# Fitting a minibinder to a bacterial aminotransferase-fold enzyme

How can a small helical protein cover greasy side chains that sit among charged ones? That is the problem posed by this site on a bacterial pyridoxal phosphate-dependent enzyme of the aminotransferase class I/II fold, where phenylalanines and aliphatic residues lie beside arginines, a lysine and glutamates.

Target: MARPTRILLADDVALPETLAIYESFSKKRELMIARTRAMGMHLDREPDGTFYCFVSLRDLPEPLTDGMAFFRAALEKKVICVPGRFFDVNPGQRRAPHWSRFRQYVRLSFGPEIAEVERGLDRLEAMIREA

Starting binder, 64 residues: DIEERVKKFKEKFGEKIRKHYKSGGKEKEELYDELLEFFKNEKNEEVQDEVHRFIAKEKDKVDQ

In silico complex, binder last:
């Protein structure tokens, strides 16, 4: 099942397979939150049941505090993320590298399997440790 | 010109990126190297912006 079920509220009537999907989604969410925080990243908002986190890089070693630099370093470690400045909703401005309010953020997302999430997080942890 | 470069990126990388997100990261190692080479060589900031937005959109589609 490639489609994640929408998040089931506690008062929904759930079949066992629906609960298993919800538990898998919760485990990935918890893993993402716990591991990103352990690496020194910050979440300004907890994810709303998505498979990705928008995290602040402000306390990481330089140059990893910059979203564009983080993106390139992560790609060298086989992780694809998106620099945060591309989620700034001010479309009339040219994308100067250092003016965005989100320039010290990235969006992290990984594949649907928890093993792939763990692998991606392991790669980022190594990247940050080696900085 | 910008539209054409973005279109060429989407044609070359679109399915590879989608497959990367769908298959739990069992994408080919070459995807990462090809992306690195693209971002190293593409100096146009607007092309890069559209490419980053495209990558984000491809993940959102897989989650749907």
């Amino acid at each position: 099942m490639a489609r994640p079920t929408r998040i089931l509220l506690a008062d929904d009537v759930a079949l066992p397979e629906t609960l298993a999907i919800y538990e898998s989604f919760s485990k990935k969410r918890e893993l993402m939150i716990a591991r990103t925080r352990a690496m020194g990243m910050h979440l300004d908002r907890e994810p709303d049941g998505t498979f990705y986190c928008f995290v602040s890089l402000r306390d990481l070693p330089e140059p990893l505090t910059d979203g564009m630099a983080f993106f390139r370093a992560a790609l060298e470690k086989k992780v694809i993320c998106v620099p945060g400045r591309f989620f700034d909703v001010n479309p009339g401005q040219r994308r100067a590298p250092h003016w965005s309010r989100f320039r010290q953020y990235v969006r992290l997302s990984f594949g649907p399997e928890i093993a792939e999430v763990e692998r991606g997080l392991d790669r980022l942890e190594a990247m940050i440790r080696e900085a | 010109d910008i539209e054409e470069r973005v279109k060429k990126f989407k044609e070359k990388f679109g399915e590879k990126i989608r497959k990367h997100y769908k298959s739990g990261g069992k994408e080919k190692e070459e995807l990462y190297d090809e992306l690195l080479e693209f971002f190293k060589n593409e100096k146009n900031e607007e092309v890069q912006d559209e490419v980053h937005r495209f990558i984000a959109k491809e993940k959102d589609k897989v989650d749907q």

All structures and binding effects here are computed, and none was measured. Each round makes swaps in the template, the best binder so far, and is judged against it.

## E29->Q/D63->I

Binder E29 forms a salt bridge with target K78, while D63 grazes target F51 and Y52. What happens when both acids become uncharged?

Predicted binding is weaker, and the template stays. The variant has no reliable modelled placement. Losing the K78 charge pair may matter, but the swaps cannot be separated.

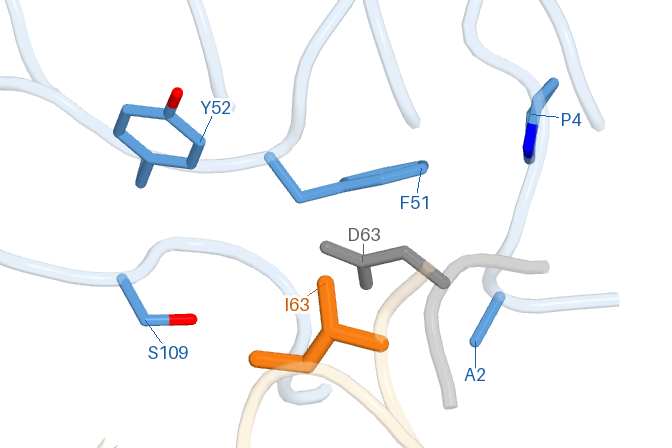
D63->I near target F51, Y52 and S109, with the old side chain gray, the new one orange and target residues blue. Only one of the repeated predictions is pictured each time, with dashes for its possible hydrogen bonds; the text goes by what most predictions agree on, which may be fewer bonds.

## Y32->K/L35->F

On binder helix 2, Y32 lies against target K78, V79 and I80 and hydrogen-bonds to the K78 backbone. L35 touches target L75 and I80. How do lysine and phenylalanine fare here?

The pair is predicted to be very damaging and is dropped. No dependable pose emerges. Plausibly, lysine brings a like charge to target K78 while stripping cover from I80.

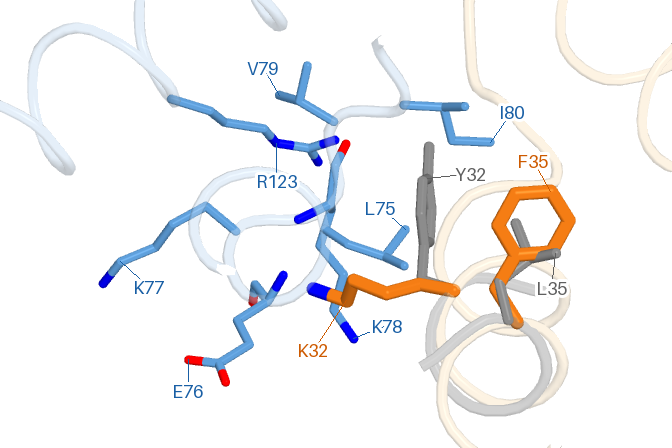
Y32->K/L35->F, laid onto the earlier pose, with target L75, K78, V79 and I80.

## L35->Y/E46->K/H52->Y/K59->R

Binder L35 meets target L75 and I80, and E46 has no steady partner. On helix 3, H52 touches target F71, P83 and F86, and K59 touches S109. What do these swaps do together?

They are predicted to weaken binding greatly, so the template stands. The pose is uncertain, though either tyrosine might put a hydroxyl in greasy surroundings.

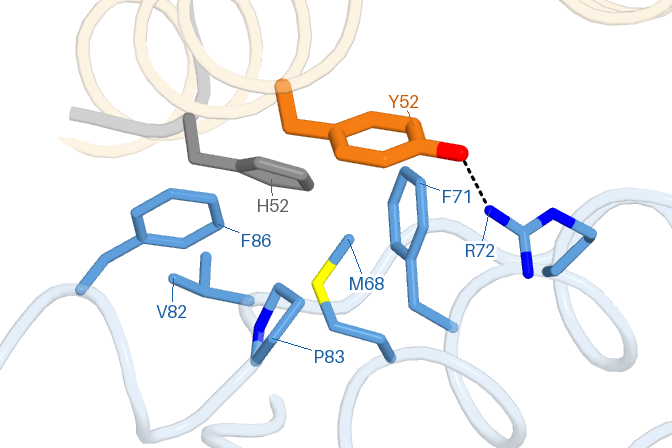
H52->Y among target M68, F71, P83 and F86.

## S23->D/E29->D/Y32->F/H52->F

Binder S23 has no steady contact, E29 pairs with target K78, Y32 covers K78 through I80, and H52 faces F71, P83 and F86. What follows from placing aspartates and phenylalanines here?

Predicted binding is stronger, and this becomes the template. F52 adds target M68 and V82 to the histidine's contacts. F32 loses the backbone hydrogen bond but reaches L75, D29 keeps the salt bridge, and D23 skims E116 and R119. Binder Y21 also bonds to the target I80 backbone. A nonpolar ring at 52 probably suits its hydrophobic neighbors, although no swap is isolated.

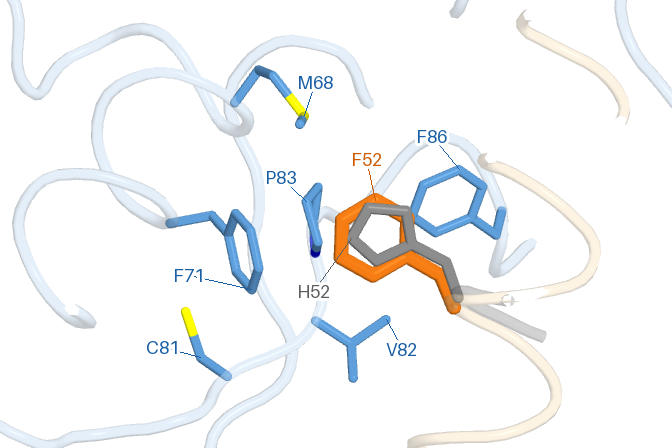
H52->F with target M68, F71, V82, P83 and F86.

## K59->R/V62->N

Binder K59 now touches target S109 and F110, bonding to the latter's backbone, and V62 rests on P112. How do arginine and asparagine compare?

The swaps are predicted to be advantageous and are carried forward. R59 retains only S109, N62 has no steady partner, and binder Y21 leaves target I80. However, binder D63 gains a hydrogen bond to target S109 and contact with G111. The helix end may seat better, but the contacts explain little.

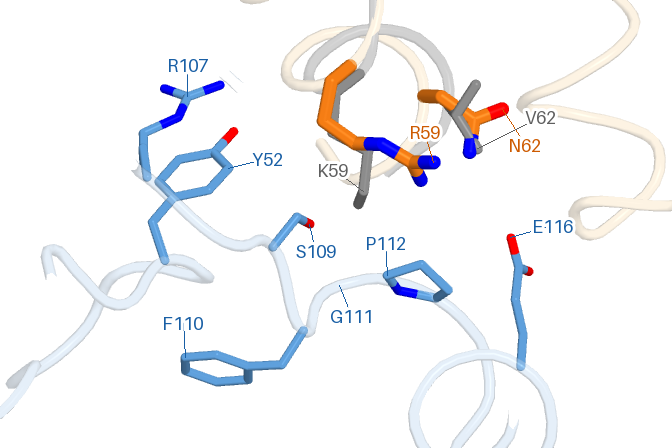
K59->R/V62->N near target S109, F110 and P112.

## I2->S/K40->N

Neither binder I2, in helix 1, nor K40, in helix 2, steadily touches the target. Does changing them matter?

The change is predicted to strengthen binding, and both swaps join the template. S2 still makes no steady contact, while N40 hydrogen-bonds to target R72. Replacing a positive charge with a neutral acceptor beside arginine is the likelier explanation.

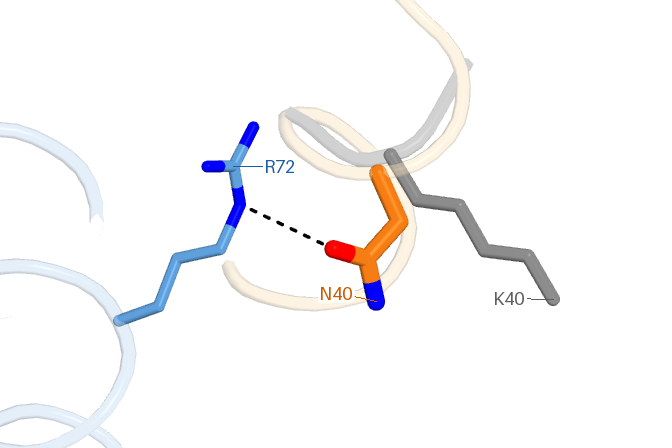
K40->N beside target R72.

## L35->K/D60->A

Binder L35 leans on target L75, and D60 forms a salt bridge with R107. What comes of moving to lysine and alanine?

Predicted binding is far weaker, leaving the template in place. No trustworthy pose is found. Putting charge against leucine and removing arginine's partner could each be costly.

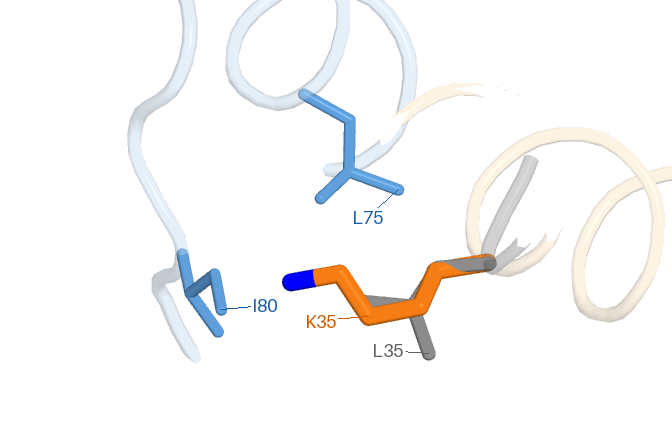
L35->K, laid onto the earlier pose, with target L75 and I80.

## D49->L/I55->V/R59->S/D60->N

Along binder helix 3, D49 pairs with target R85 and touches F86, I55 brushes I80 and V82, R59 meets S109 and P112, and D60 pairs with R107. What if the charges go and residue 55 shrinks?

This set is predicted to be damaging and is not kept. The binder shifts, and both salt bridges disappear. L49 still touches target F86 and V55 changes little. S59 hydrogen-bonds to R107, which N60 only grazes. Hydrogen bonds from binder G24, Q48 and D63 are also lost, so the cost may be widely spread.

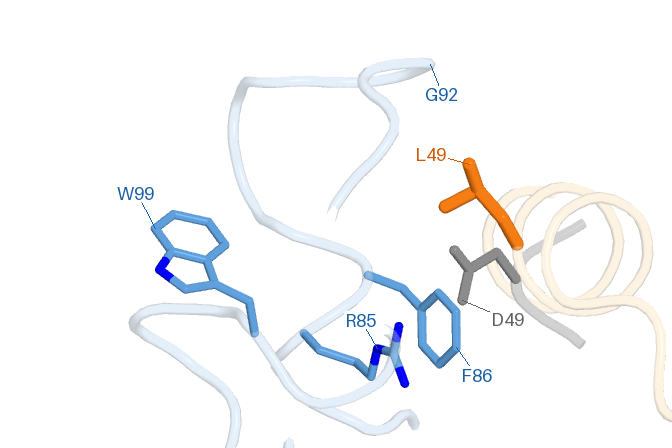
D49->L beside target R85 and F86.

## F39->Y/A56->E

Binder F39 lies against target F71, with its backbone bonded to R72. The backbone of A56 bonds to target R107. What is the effect of larger, more polar side chains?

They are predicted to weaken binding sharply and are discarded. The placement is unreliable. Glutamate may be too bulky and charged beside target V82 and F87, or the hydroxyl may suit F71 poorly.

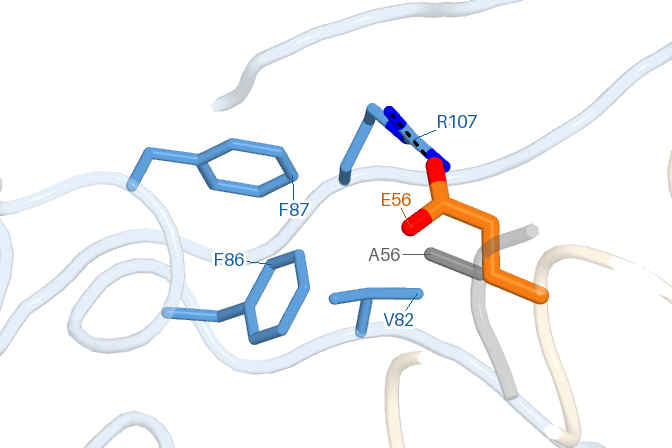
A56->E with target V82, F86, F87 and R107.

## F32->Y/Q48->M

Binder F32 contacts target K78 and I80, and Q48 hydrogen-bonds to R85. How do tyrosine and methionine perform?

The pair is predicted to be tolerated, with no clear gain, so the template is unchanged. Y32 touches target L75, K78 and I80, M48 trades R85 for M68 and F86, and binder Y21 regains I80. Hydrophobic contact perhaps offsets the lost bond.

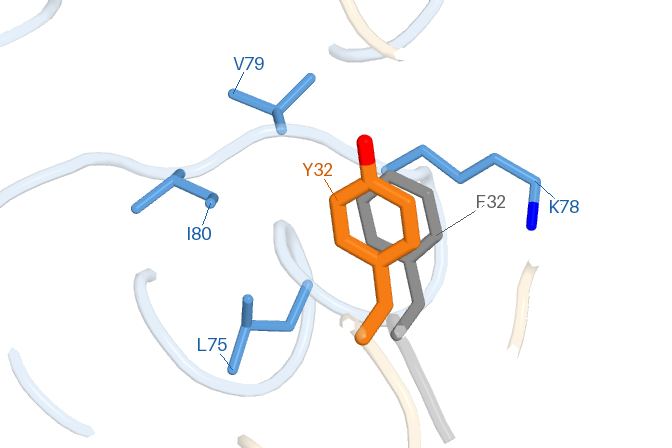
F32->Y with target L75, K78, V79 and I80.

## D49->G

Binder D49 has a salt bridge to target R85 and rests against F86. What happens without its side chain?

This lone swap is predicted to be advantageous and enters the template. G49 hardly reaches F86, and binder Q48 loses its R85 bond. Meanwhile, binder R53 bonds to the target F86 backbone and touches F87, and R59 pairs with E116. Removing the side chain may let helix 3 settle more favorably, outweighing the lost bridge.

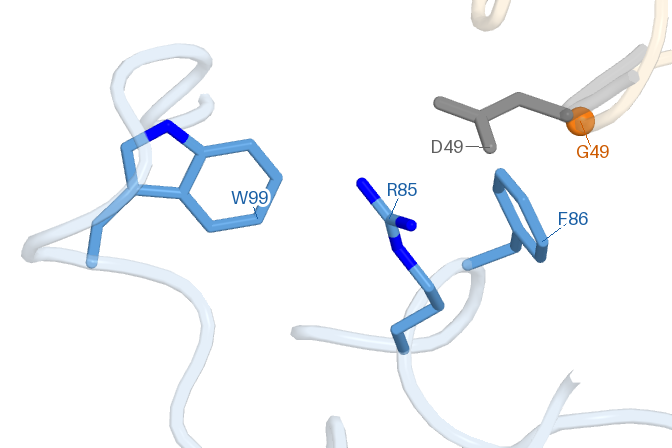
D49->G near target R85, F86 and W99.

## L31->I/F32->Y/I55->V/A56->L

Binder L31 grazes target I80, F32 covers L75, K78 and I80, and I55 skims I80 and V82. A56 touches target F87 and bonds through its backbone to R107. How does reshaping these side chains turn out?

Predicted binding is much weaker, and the template holds. Y32 keeps its partners, but I31 slips off I80 and V55 off V82. L56 meets V82, giving up F87 and R107, while binder G24, R53 and R59 also lose contacts. Since Y32 was tolerated earlier, bulk at 56 is a likelier cause, possibly propping the helix away.

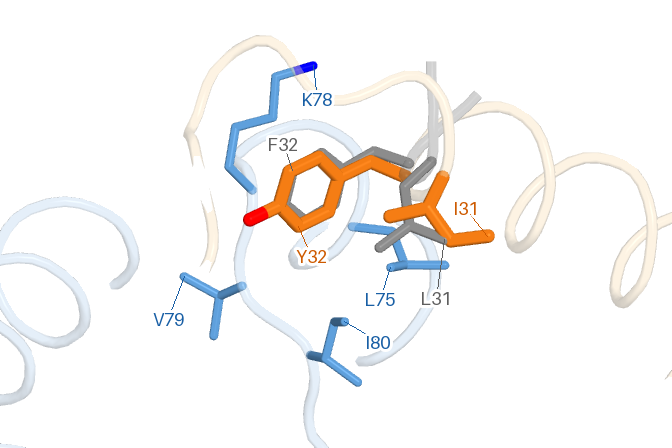
F32->Y/L31->I with target L75, K78, V79 and I80.

## N40->W/F52->I/D63->V/Q64->E

Binder N40 bonds to target R72, and F52 occupies the patch around F71 and F86. D63 bonds to target S109 and touches G111, while terminal Q64 has no steady partner. What does this combination do?

It is predicted to be severely damaging and is set aside. The pose moves. W40 finds no steady contact, V63 touches target F51 and G111 without the S109 bond, and E64 brushes F25 and G111. I52 keeps the ring's neighbors but may fill the space less well. The lost hydrogen bonds could matter as much.

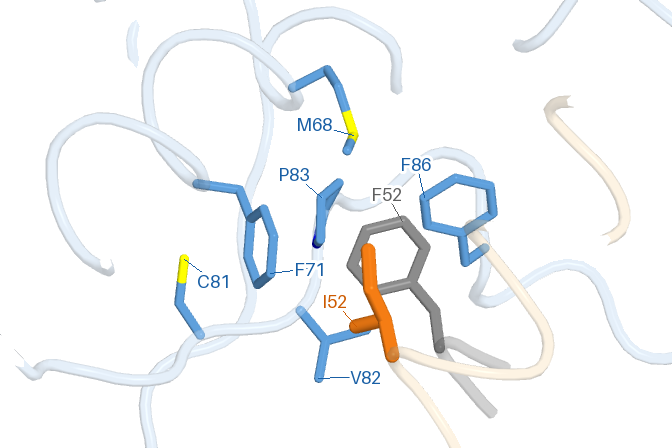
F52->I among target M68, F71, V82, P83 and F86.

## D29->Y/F32->Y

Binder D29 pairs with target K78, and F32 spans L75, K78 and I80. What do tyrosines at both positions bring?

Predicted binding is essentially unchanged, and the template is retained. Y29 has no steady partner, and binder G24 loses its bond to target R119. Y32 leaves L75 but bonds to the K78 backbone. The salt bridge thus seems dispensable here, though the new bond may compensate.

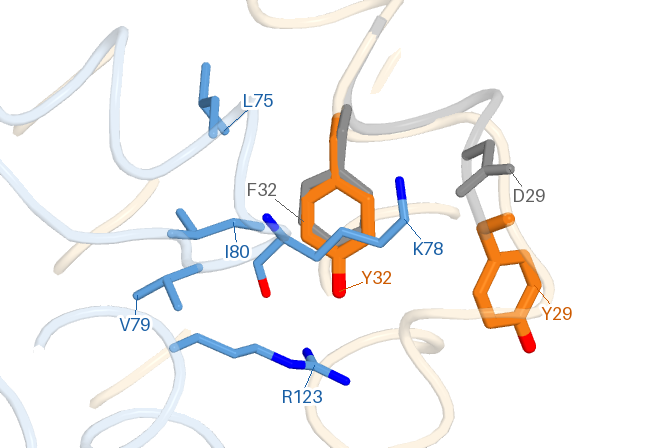
D29->Y/F32->Y near target L75, K78 and I80.

## F52->L/R59->T

Binder F52 touches target M68, F71, V82, P83 and F86. R59 meets S109 and P112 and pairs with E116. How do smaller side chains fare?

They are predicted to weaken binding substantially and are not adopted. L52 misses V82, and T59 exchanges its contacts for a hydrogen bond to R107. Binder G24 and N40 lose hydrogen bonds, although Y21 gains one. Poorer filling and shorter reach probably both contribute.

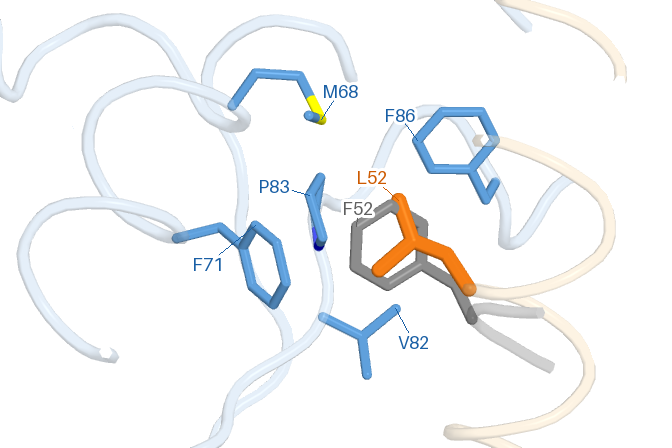
F52->L with target M68, F71, V82, P83 and F86.

## G25->Y/E27->V/L35->Y/D63->Y

In the binder's loop, G25 skims target E116 and R123, and E27 forms a salt bridge with R123. L35 contacts target L75 and I80, and D63 bonds to S109. What results from valine and added rings?

Predicted binding is far weaker, so the template remains. Y25 touches target E116, Y35 keeps leucine's partners, and Y63 meets F51, G111 and P112. The R123 bridge and S109 bond vanish, as do the G24 bond to R119 and contacts with F87. Binder K43 also nears like-charged target R72. The new rings apparently cannot repay these losses.

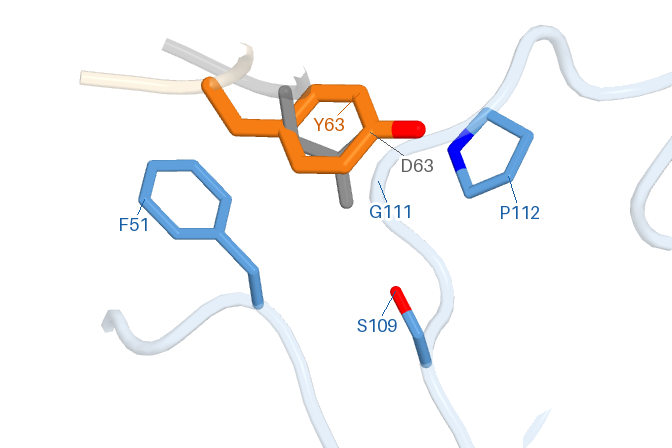
D63->Y with target F51, S109, G111 and P112.

## What this target asks of a binder

The best design carries I2->S/S23->D/E29->D/Y32->F/K40->N/D49->G/H52->F/K59->R/V62->N. Its modelled interface is confident, and its predicted binding is far stronger than the starting binder's.

Final binder: DSEERVKKFKEKFGEKIRKHYKDGGKEKDELFDELLEFFNNEKNEEVQGEVFRFIAKERDKNDQ

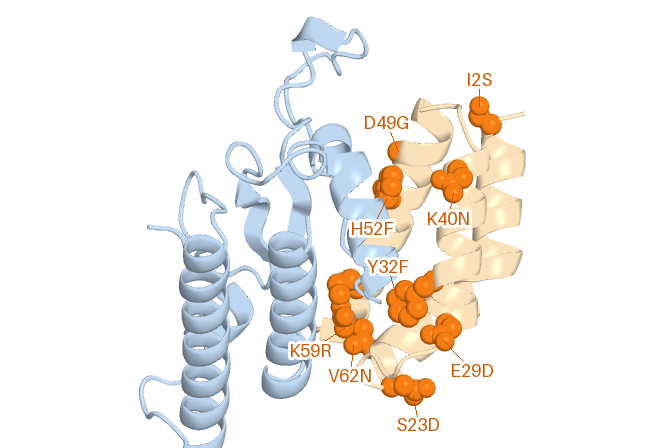
The whole final complex, with the target pale blue, the binder pale orange and side chains that differ from the start as orange spheres.

The predictions favor a hydrophobic center built from binder helices 2 and 3. Phenylalanine at 52 covers the target patch around F71 and F86, supported by binder F39. Either phenylalanine or tyrosine at 32, with leucines at 35 and 36, covers the stretch from target R72 to I80. Small residues are favored at 49 and 56, where glycine and alanine may allow a close approach.

Around that center, the predictions favor matched polar partners: binder E27 for target R123, N40 for R72, E45 for R85, R59 for E116, D60 for R107 and D63 for S109. The backbone of binder G24 also bonds to target R119. Not every salt bridge is needed, as binder positions 29 and 49 suggest.

The predictions disfavor variants with lysine at 32 or 35, rings at 35, bulk at 56, aliphatic residues or tyrosine at 52, short side chains at 59, or loss of the acid at 60 or 63. These warnings come from combined swaps, so each is tentative. Only D49->G was tried alone.